# Mutating a minibinder against a Bacteroidales DUF3037 protein

The target is a DUF3037 domain-containing protein from Bacteroidales.

Target sequence: MHDRDLYEYAVIRYVPDIEREEFVNVGLVMMCKRRRWMRVDIDVDCKRIGCISSIHSYDEIARQLSTFTSISAGEKHAGPIAVLPVEERFRWLTAVKSCCIQTSRPHPGFSDNLEHTFERLMNRLVR

Starting binder: GKKEKIKAQLDFFLFVNAMYIDYLIEKIRESEGDPEEYKHWKKRLEKAIVAIEEQLEEYKEALAQ

Modelled complex:
């Protein structure tokens, strides 16, 4: 029990129009503060995206999703947020209110294998 | 080429940091009822501006080569 890692995850969502309350899950961000660990995976299904909107170009969607991958990886060329501790990066990524990409609220959990937990959540919630 | 890669990184840098500055300004506004949080977020914004300026100088030097 005490040897398990506390993690938080959020689902990354394409939200074309907030007032319609429709979205498609397009990725997962997960963070464990104690391990200084963060992972993002993106899986955009063009068919699902097209079912709820054609307002945004794929390039616009991809550009906003690149923020998640670059900041999660700590890529210094992205700016000062990229070099902050993983929890700070996670808090910013899950608070970003961009035009068409949001996240779910963070959900806590415990894991004895972060990579396995990530793949299970990704498969269940996004794929 | 090399200059095209640097320009693309600069474009992405500006995109990300515009969102980051907006986030910091919002955190400052949300914290106006809490002096310690307000001080914290103002300091964070000041540090971000300095770091952004420093990285912009690096891009300028790289593009000048």

All structures and outcomes here are computed predictions, not measurements.

## Variant 1: M19→N/I52→L

The starting binder is the first reference. Its M19, on helix 1, rests against target T67 and W92, and its I52, on helix 2, against target P80. What does M19→N/I52→L do?

Prediction: Predicted affinity is far lower, and the reference stands. No reliable bound structure emerges. Polar asparagine may cover W92 poorly, or leucine may fit P80 badly, but the two effects cannot be separated.

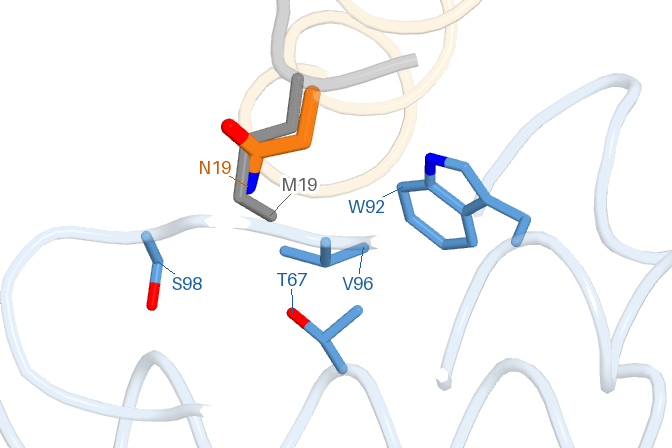
M19→N near target T67, W92, V96 and S98, overlaid on the reference pose, with the old side chain gray, the new one orange and target residues blue. In every panel, a dashed line is a polar contact in that particular model; the text goes by what most predictions agree on, which may be fewer bonds.

## Variant 2: K7→R/Q55→N

Binder K7, on helix 1, has no lasting target contact. Binder Q55, on helix 2, hydrogen-bonds to the target's K76 backbone and touches its G79. How does K7→R/Q55→N fare?

Prediction: The calculation strongly disfavors the pair, which is dropped. R7 also finds no steady partner, while N55 bonds to the backbone of target H77. The binder shifts: its F12 leaves target S66 and S70 for F68 and L93, and its F13 loses target A78. That repositioning may be the cost, and either mutation could contribute.

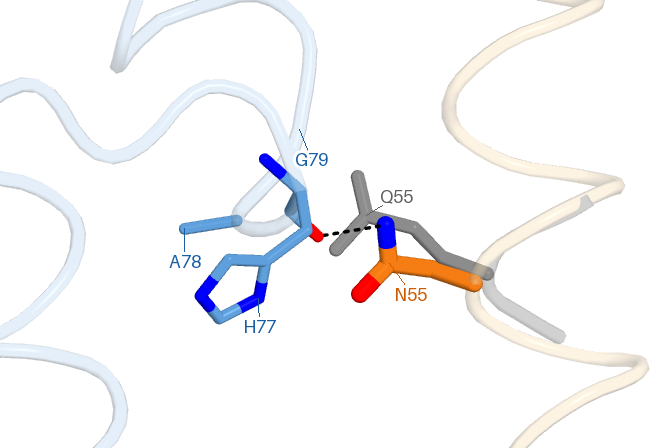
Q55→N beside target H77, A78 and G79, with the old binder overlaid on the new pose.

## Variant 3: V16→I

Binder V16 sits midway along helix 1, against target W92. What happens when V16→I adds a carbon?

Prediction: The mutation is expected to hurt badly and is set aside. I16 reaches target I71, I81, W92, L93 and V96, but binder Q55 and Y59 lose their hydrogen bonds to the target backbone at K76 and H77. In this background, fitting the extra bulk seems to disturb helix 2.

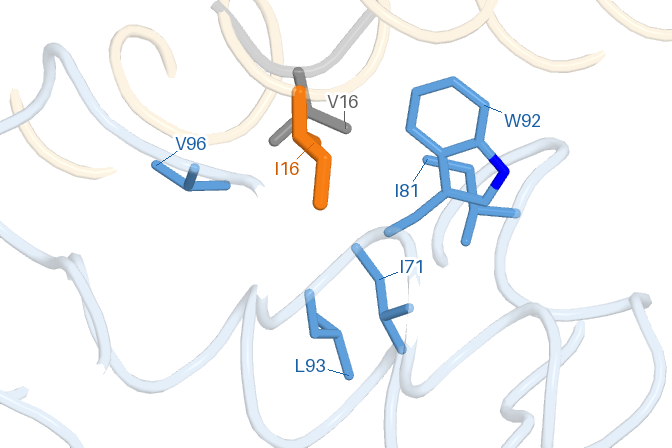
V16→I among target I71, I81, W92, L93 and V96, with the old binder overlaid on the new pose.

## Variant 4: F12→L

The ring of binder F12, on helix 1, lies across target S66, T67, S70 and A78. How does F12→L compare?

Prediction: Predicted affinity is higher, and this variant becomes the reference. L12 touches only target S66. Binder V16 gains target T67, binder M19 trades T67 for target K97, and binder Y20 loses target P80. Leucine may sit more easily than a broad ring against the small polar side chains of this target helix, letting its neighbors settle.

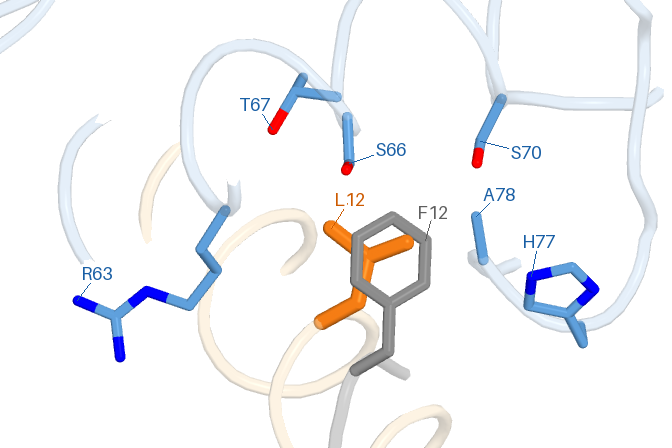
F12→L with target R63, S66, T67, S70, H77 and A78.

## Variant 5: L12→K/R44→Q

Binder L12 meets target S66, while binder R44, on helix 2, forms a salt bridge with target E88. What follows from L12→K/R44→Q?

Prediction: The variant is far inferior by the score, so L12 and R44 stay. K12 only grazes target S66 and S70, and Q44 has no stable partner, although binder Y20 regains target P80. Lysine may pay for bringing a charge into the interface with little packing in return, but the lost salt bridge could also contribute.

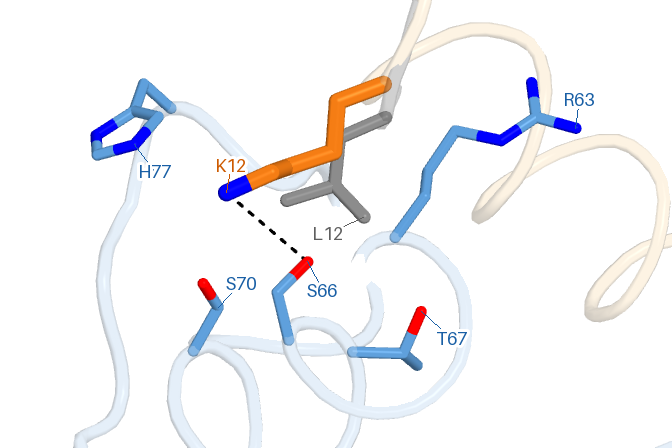
L12→K with target R63, S66, T67, S70 and H77.

## Variant 6: Y23→I

Further along helix 1, binder Y23 leans on target W92 and A95. What is the effect of Y23→I, which substitutes a branched aliphatic side chain?

Prediction: It is predicted to impair binding severely and is not kept. The binder cannot be placed with confidence. The shorter isoleucine probably fails to reproduce tyrosine's fit beside W92.

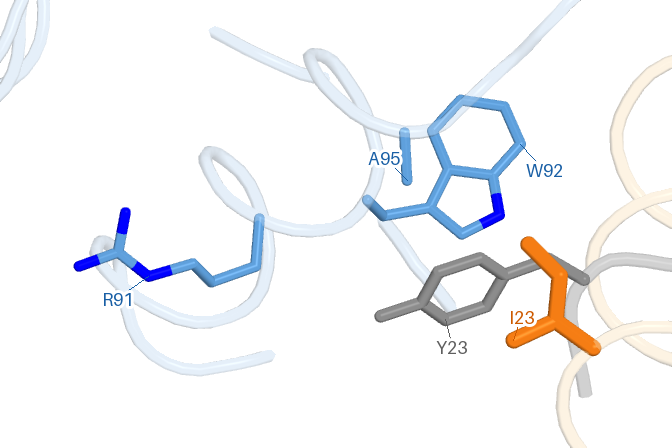
Y23→I beside target R91, W92 and A95.

## Variant 7: Y23→F

Y23→F keeps the binder ring that meets target W92 and A95, removing only its hydroxyl. How does this rank?

Prediction: Predicted affinity is much lower, and tyrosine remains. F23 still touches both target residues, so the contacts do not explain the drop. The hydroxyl appears to matter, though no hydrogen-bond partner is evident.

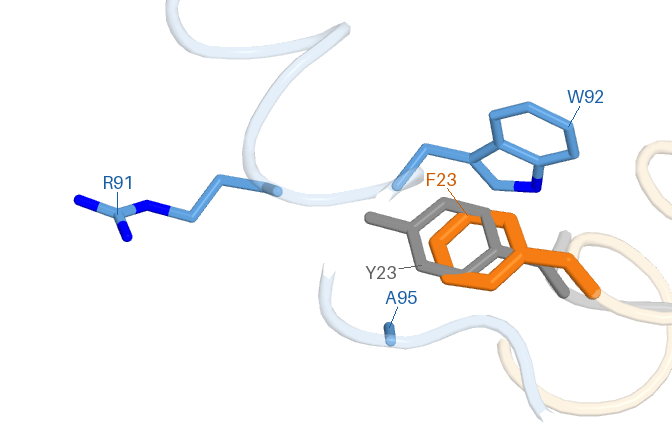
Y23→F beside target R91, W92 and A95.

## Variant 8: Y23→H

What if Y23→H puts a smaller, polar ring where the binder's tyrosine meets target W92 and A95?

Prediction: Histidine is heavily disfavored by the calculation, leaving the reference unchanged. There is no dependable pose to inspect. Together, the substitutions here suggest a need for tyrosine's particular combination of size, ring and hydroxyl.

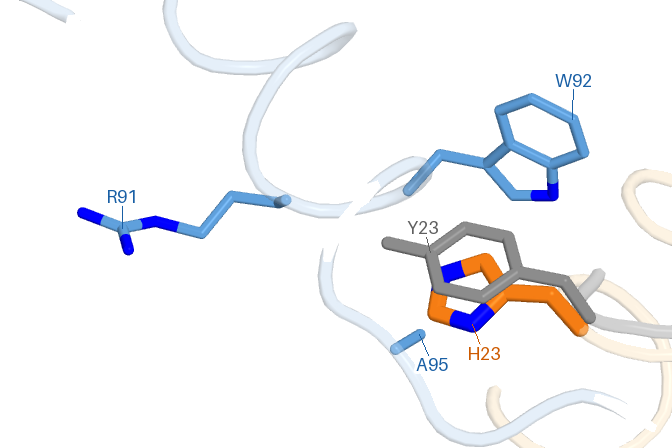
Y23→H overlaid on the reference pose, with target R91, W92 and A95.

## Variant 9: V16→I/A18→P

Binder V16 now contacts target T67 and W92, while A18, also on binder helix 1, makes no steady contact. What does V16→I/A18→P do?

Prediction: The pair is predicted to improve binding and joins F12→L in the reference. I16 adds target I71 to T67 and W92, binder Y20 recovers target P80, and P18 has no lasting target contact.

V16→I alone is strongly disfavored in the starting binder, so context evidently matters. The smaller L12 may leave room for isoleucine, or proline, which tends to bend helices, may adjust its approach. Neither new mutation is tested alone in this background, so neither can take the credit.

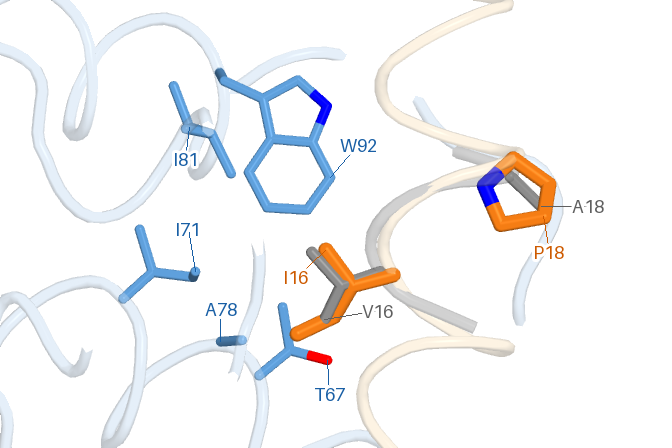
V16→I/A18→P with target T67, I71, A78, I81 and W92.

## Variant 10: F13→Y/I52→R

Binder F13, on helix 1, covers A78 and G79 of the target, and binder I52 touches the adjoining P80. How does F13→Y/I52→R perform?

Prediction: By the score it is greatly inferior, and it is discarded. The modelled complex is too uncertain to show contacts. A hydroxyl and a charge may be hard to accommodate against these small nonpolar residues, though either mutation could be responsible.

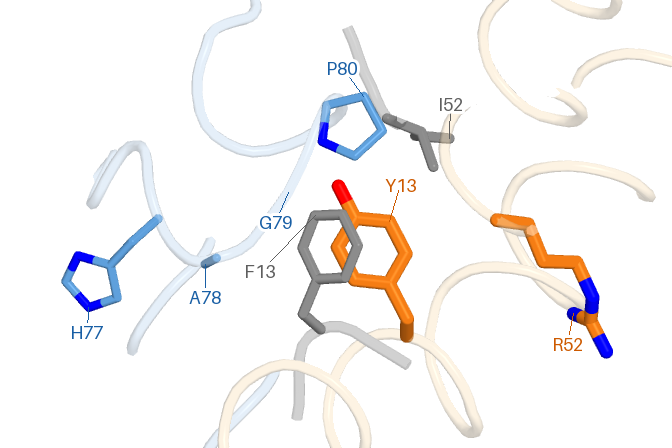
F13→Y/I52→R along target H77, A78, G79 and P80.

## Variant 11: D11→Y/R44→L

In the reference, binder D11 on helix 1 forms a salt bridge with target R63, as binder R44 does with target E88. What comes of D11→Y/R44→L?

Prediction: The combination is expected to hurt greatly and is not carried forward. No trustworthy pose results. Removing both charge pairs may be costly, or one of the new side chains may fit poorly.

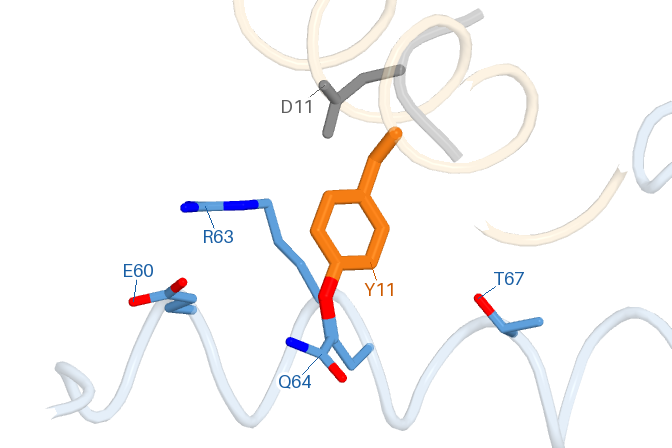
D11→Y near target E60, R63, Q64 and T67.

## Variant 12: Q9→K

Binder Q9, early in helix 1, lies against target H77. What happens when Q9→K introduces a positive charge?

Prediction: Predicted affinity falls sharply, so Q9 stays. The binder's placement becomes uncertain, leaving no contacts to explain why. A neutral amide plausibly suits this histidine better than a longer, charged side chain.

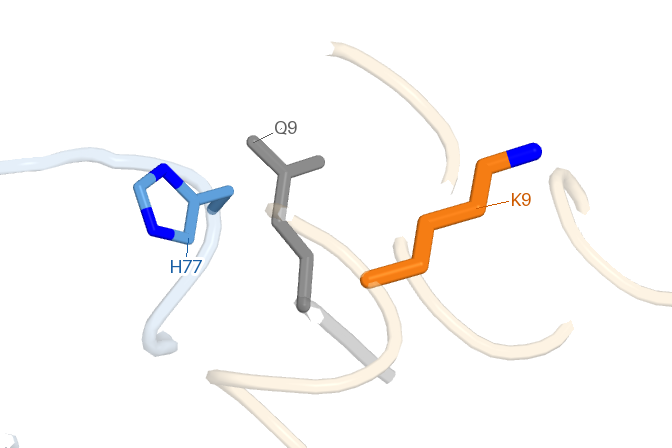
Q9→K overlaid on the reference pose, beside target H77.

## Variant 13: R44→M

R44→M replaces the binder's salt-bridge partner for target E88 with a flexible nonpolar side chain. How does it compare?

Prediction: The score is about the same, and the reference keeps R44. M44 settles against target L84, and that packing may offset the lost charge pair. The bridge thus looks replaceable. This casts suspicion on L12→K and D11→Y in variants 5 and 11, although glutamine and leucine need not behave like methionine.

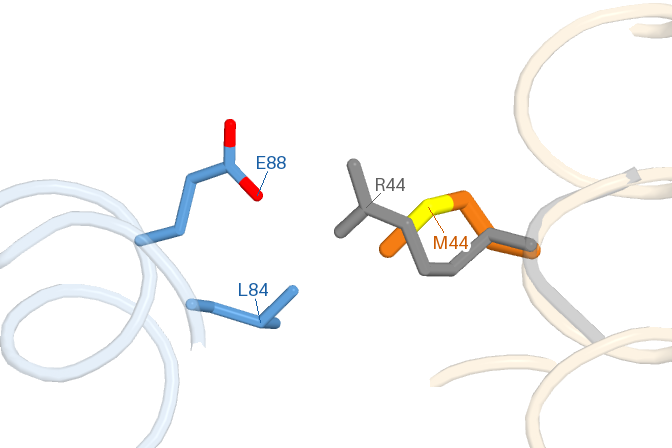
R44→M with target L84 and E88.

## Variant 14: Q55→S

Binder Q55 bonds to the target's K76 backbone and touches its G79. What does shortening it through Q55→S do?

Prediction: Predicted affinity hardly changes, and Q55 is retained. S55 makes no persistent target contact, so glutamine's interactions seem to add little net benefit here. The drop in variant 2 may therefore owe more to the shifted pose than to the missing K76 bond.

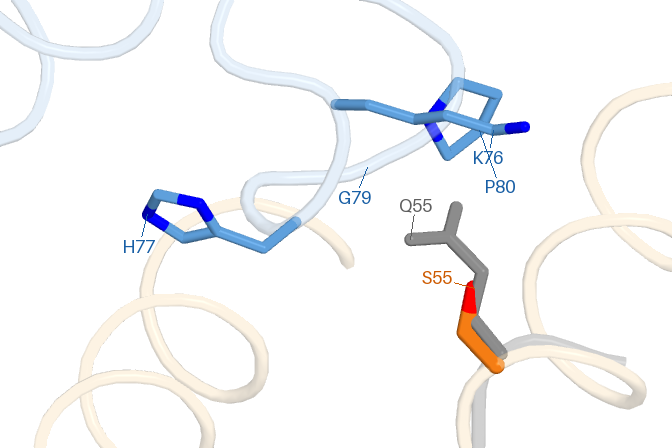
Q55→S near target K76, H77, G79 and P80.

## Variant 15: D11→Q

Binder D11 pairs with the charge of target R63. What is the result of neutralizing it with D11→Q?

Prediction: The calculation has no clear preference, so the reference holds. Q11 has no steady target partner, suggesting that this salt bridge is also dispensable. Variant 11 may instead reflect its particular side chains or the loss of both bridges at once.

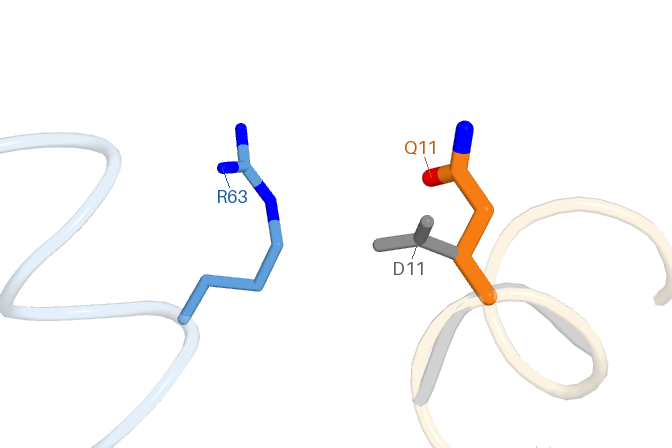
D11→Q beside target R63.

## Variant 16: F15→Y

On helix 1, binder F15 rests on target Q64. How does adding a hydroxyl through F15→Y play out?

Prediction: It is expected neither to help nor to hurt appreciably, and F15 stays. Y15 keeps the packing and adds a hydrogen bond to Q64, while binder M19 loses a contact with target C99. These changes may cancel, or the new bond may merely replace one to water.

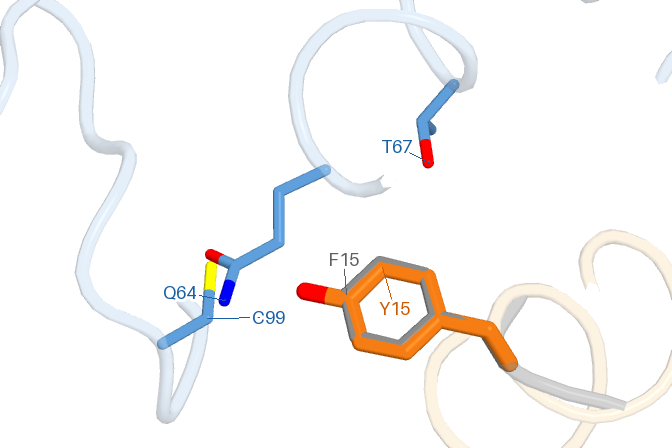
F15→Y with target Q64, T67 and C99.

## Variant 17: F13→V

The ring of binder F13 spans target A78 and G79. What if F13→V keeps the position nonpolar but makes it smaller?

Prediction: Valine is predicted to impair binding greatly and is rejected. No convincing bound arrangement is found. Alanine and glycine leave the target backbone exposed, and a flat ring probably covers it better than a short, branched side chain.

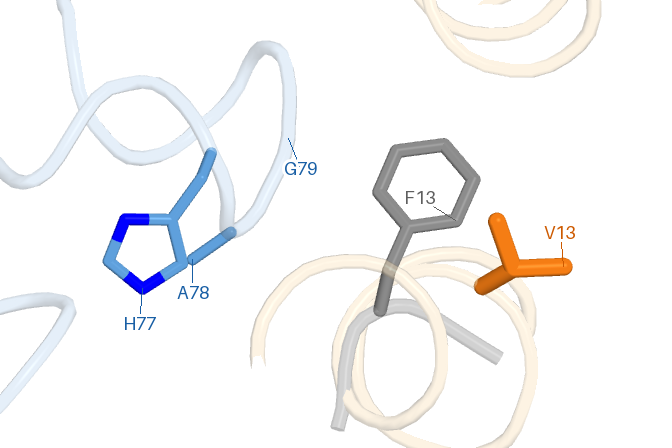
F13→V overlaid on the reference pose, with target H77, A78 and G79.

## What does this target want from a binder?

The best design is variant 9, which carries F12→L/V16→I/A18→P. Its predicted affinity is far higher than the starting binder's, and its interface is modelled with confidence.

Final binder: GKKEKIKAQLDLFLFINPMYIDYLIEKIRESEGDPEEYKHWKKRLEKAIVAIEEQLEEYKEALAQ

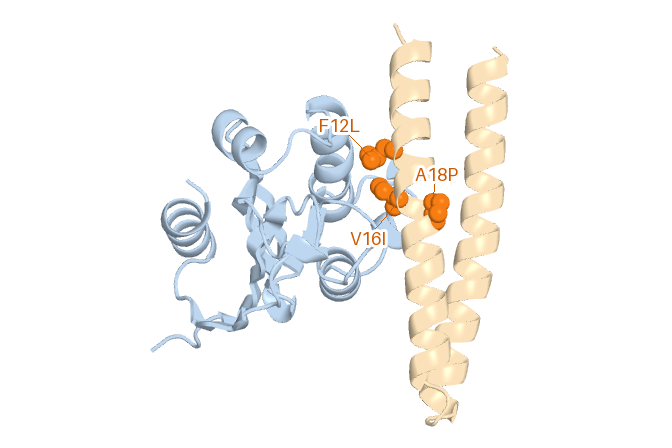
The final complex, with the target pale blue, the binder pale orange and the side chains from F12→L/V16→I/A18→P as orange spheres.

The predictions favor a largely hydrophobic face on helix 1, with binder I16, M19, Y20 and Y23 gathered around target W92. A second patch, target K76 to P80, receives packing from binder Q9, F13, Y20, A51 and I52, and its backbone hydrogen-bonds with binder N17, Q55 and Y59. N17, Y20, A51 and Y59 are never varied, and M19 and I52 change only in paired mutations, so their individual needs remain open.

Among the binder side chains tried, the calculation prefers tyrosine at 23, phenylalanine at 13, glutamine at 9 and leucine at 12. Isoleucine at 16 is favored alongside L12 and P18, but not alone. There is more freedom at 11, 15, 44 and 55, where glutamine, tyrosine, methionine and serine, respectively, each leave predicted affinity about level.

The predictions argue against replacing binder Y23, shrinking F13 to valine or putting lysine at 9. Less directly, paired mutations warn against added polarity or charge at 12, 13, 19 and 52, and against removing both salt bridges together. Extra contacts alone are a poor guide: what appears to count is whether a side chain fits while leaving both helices well seated.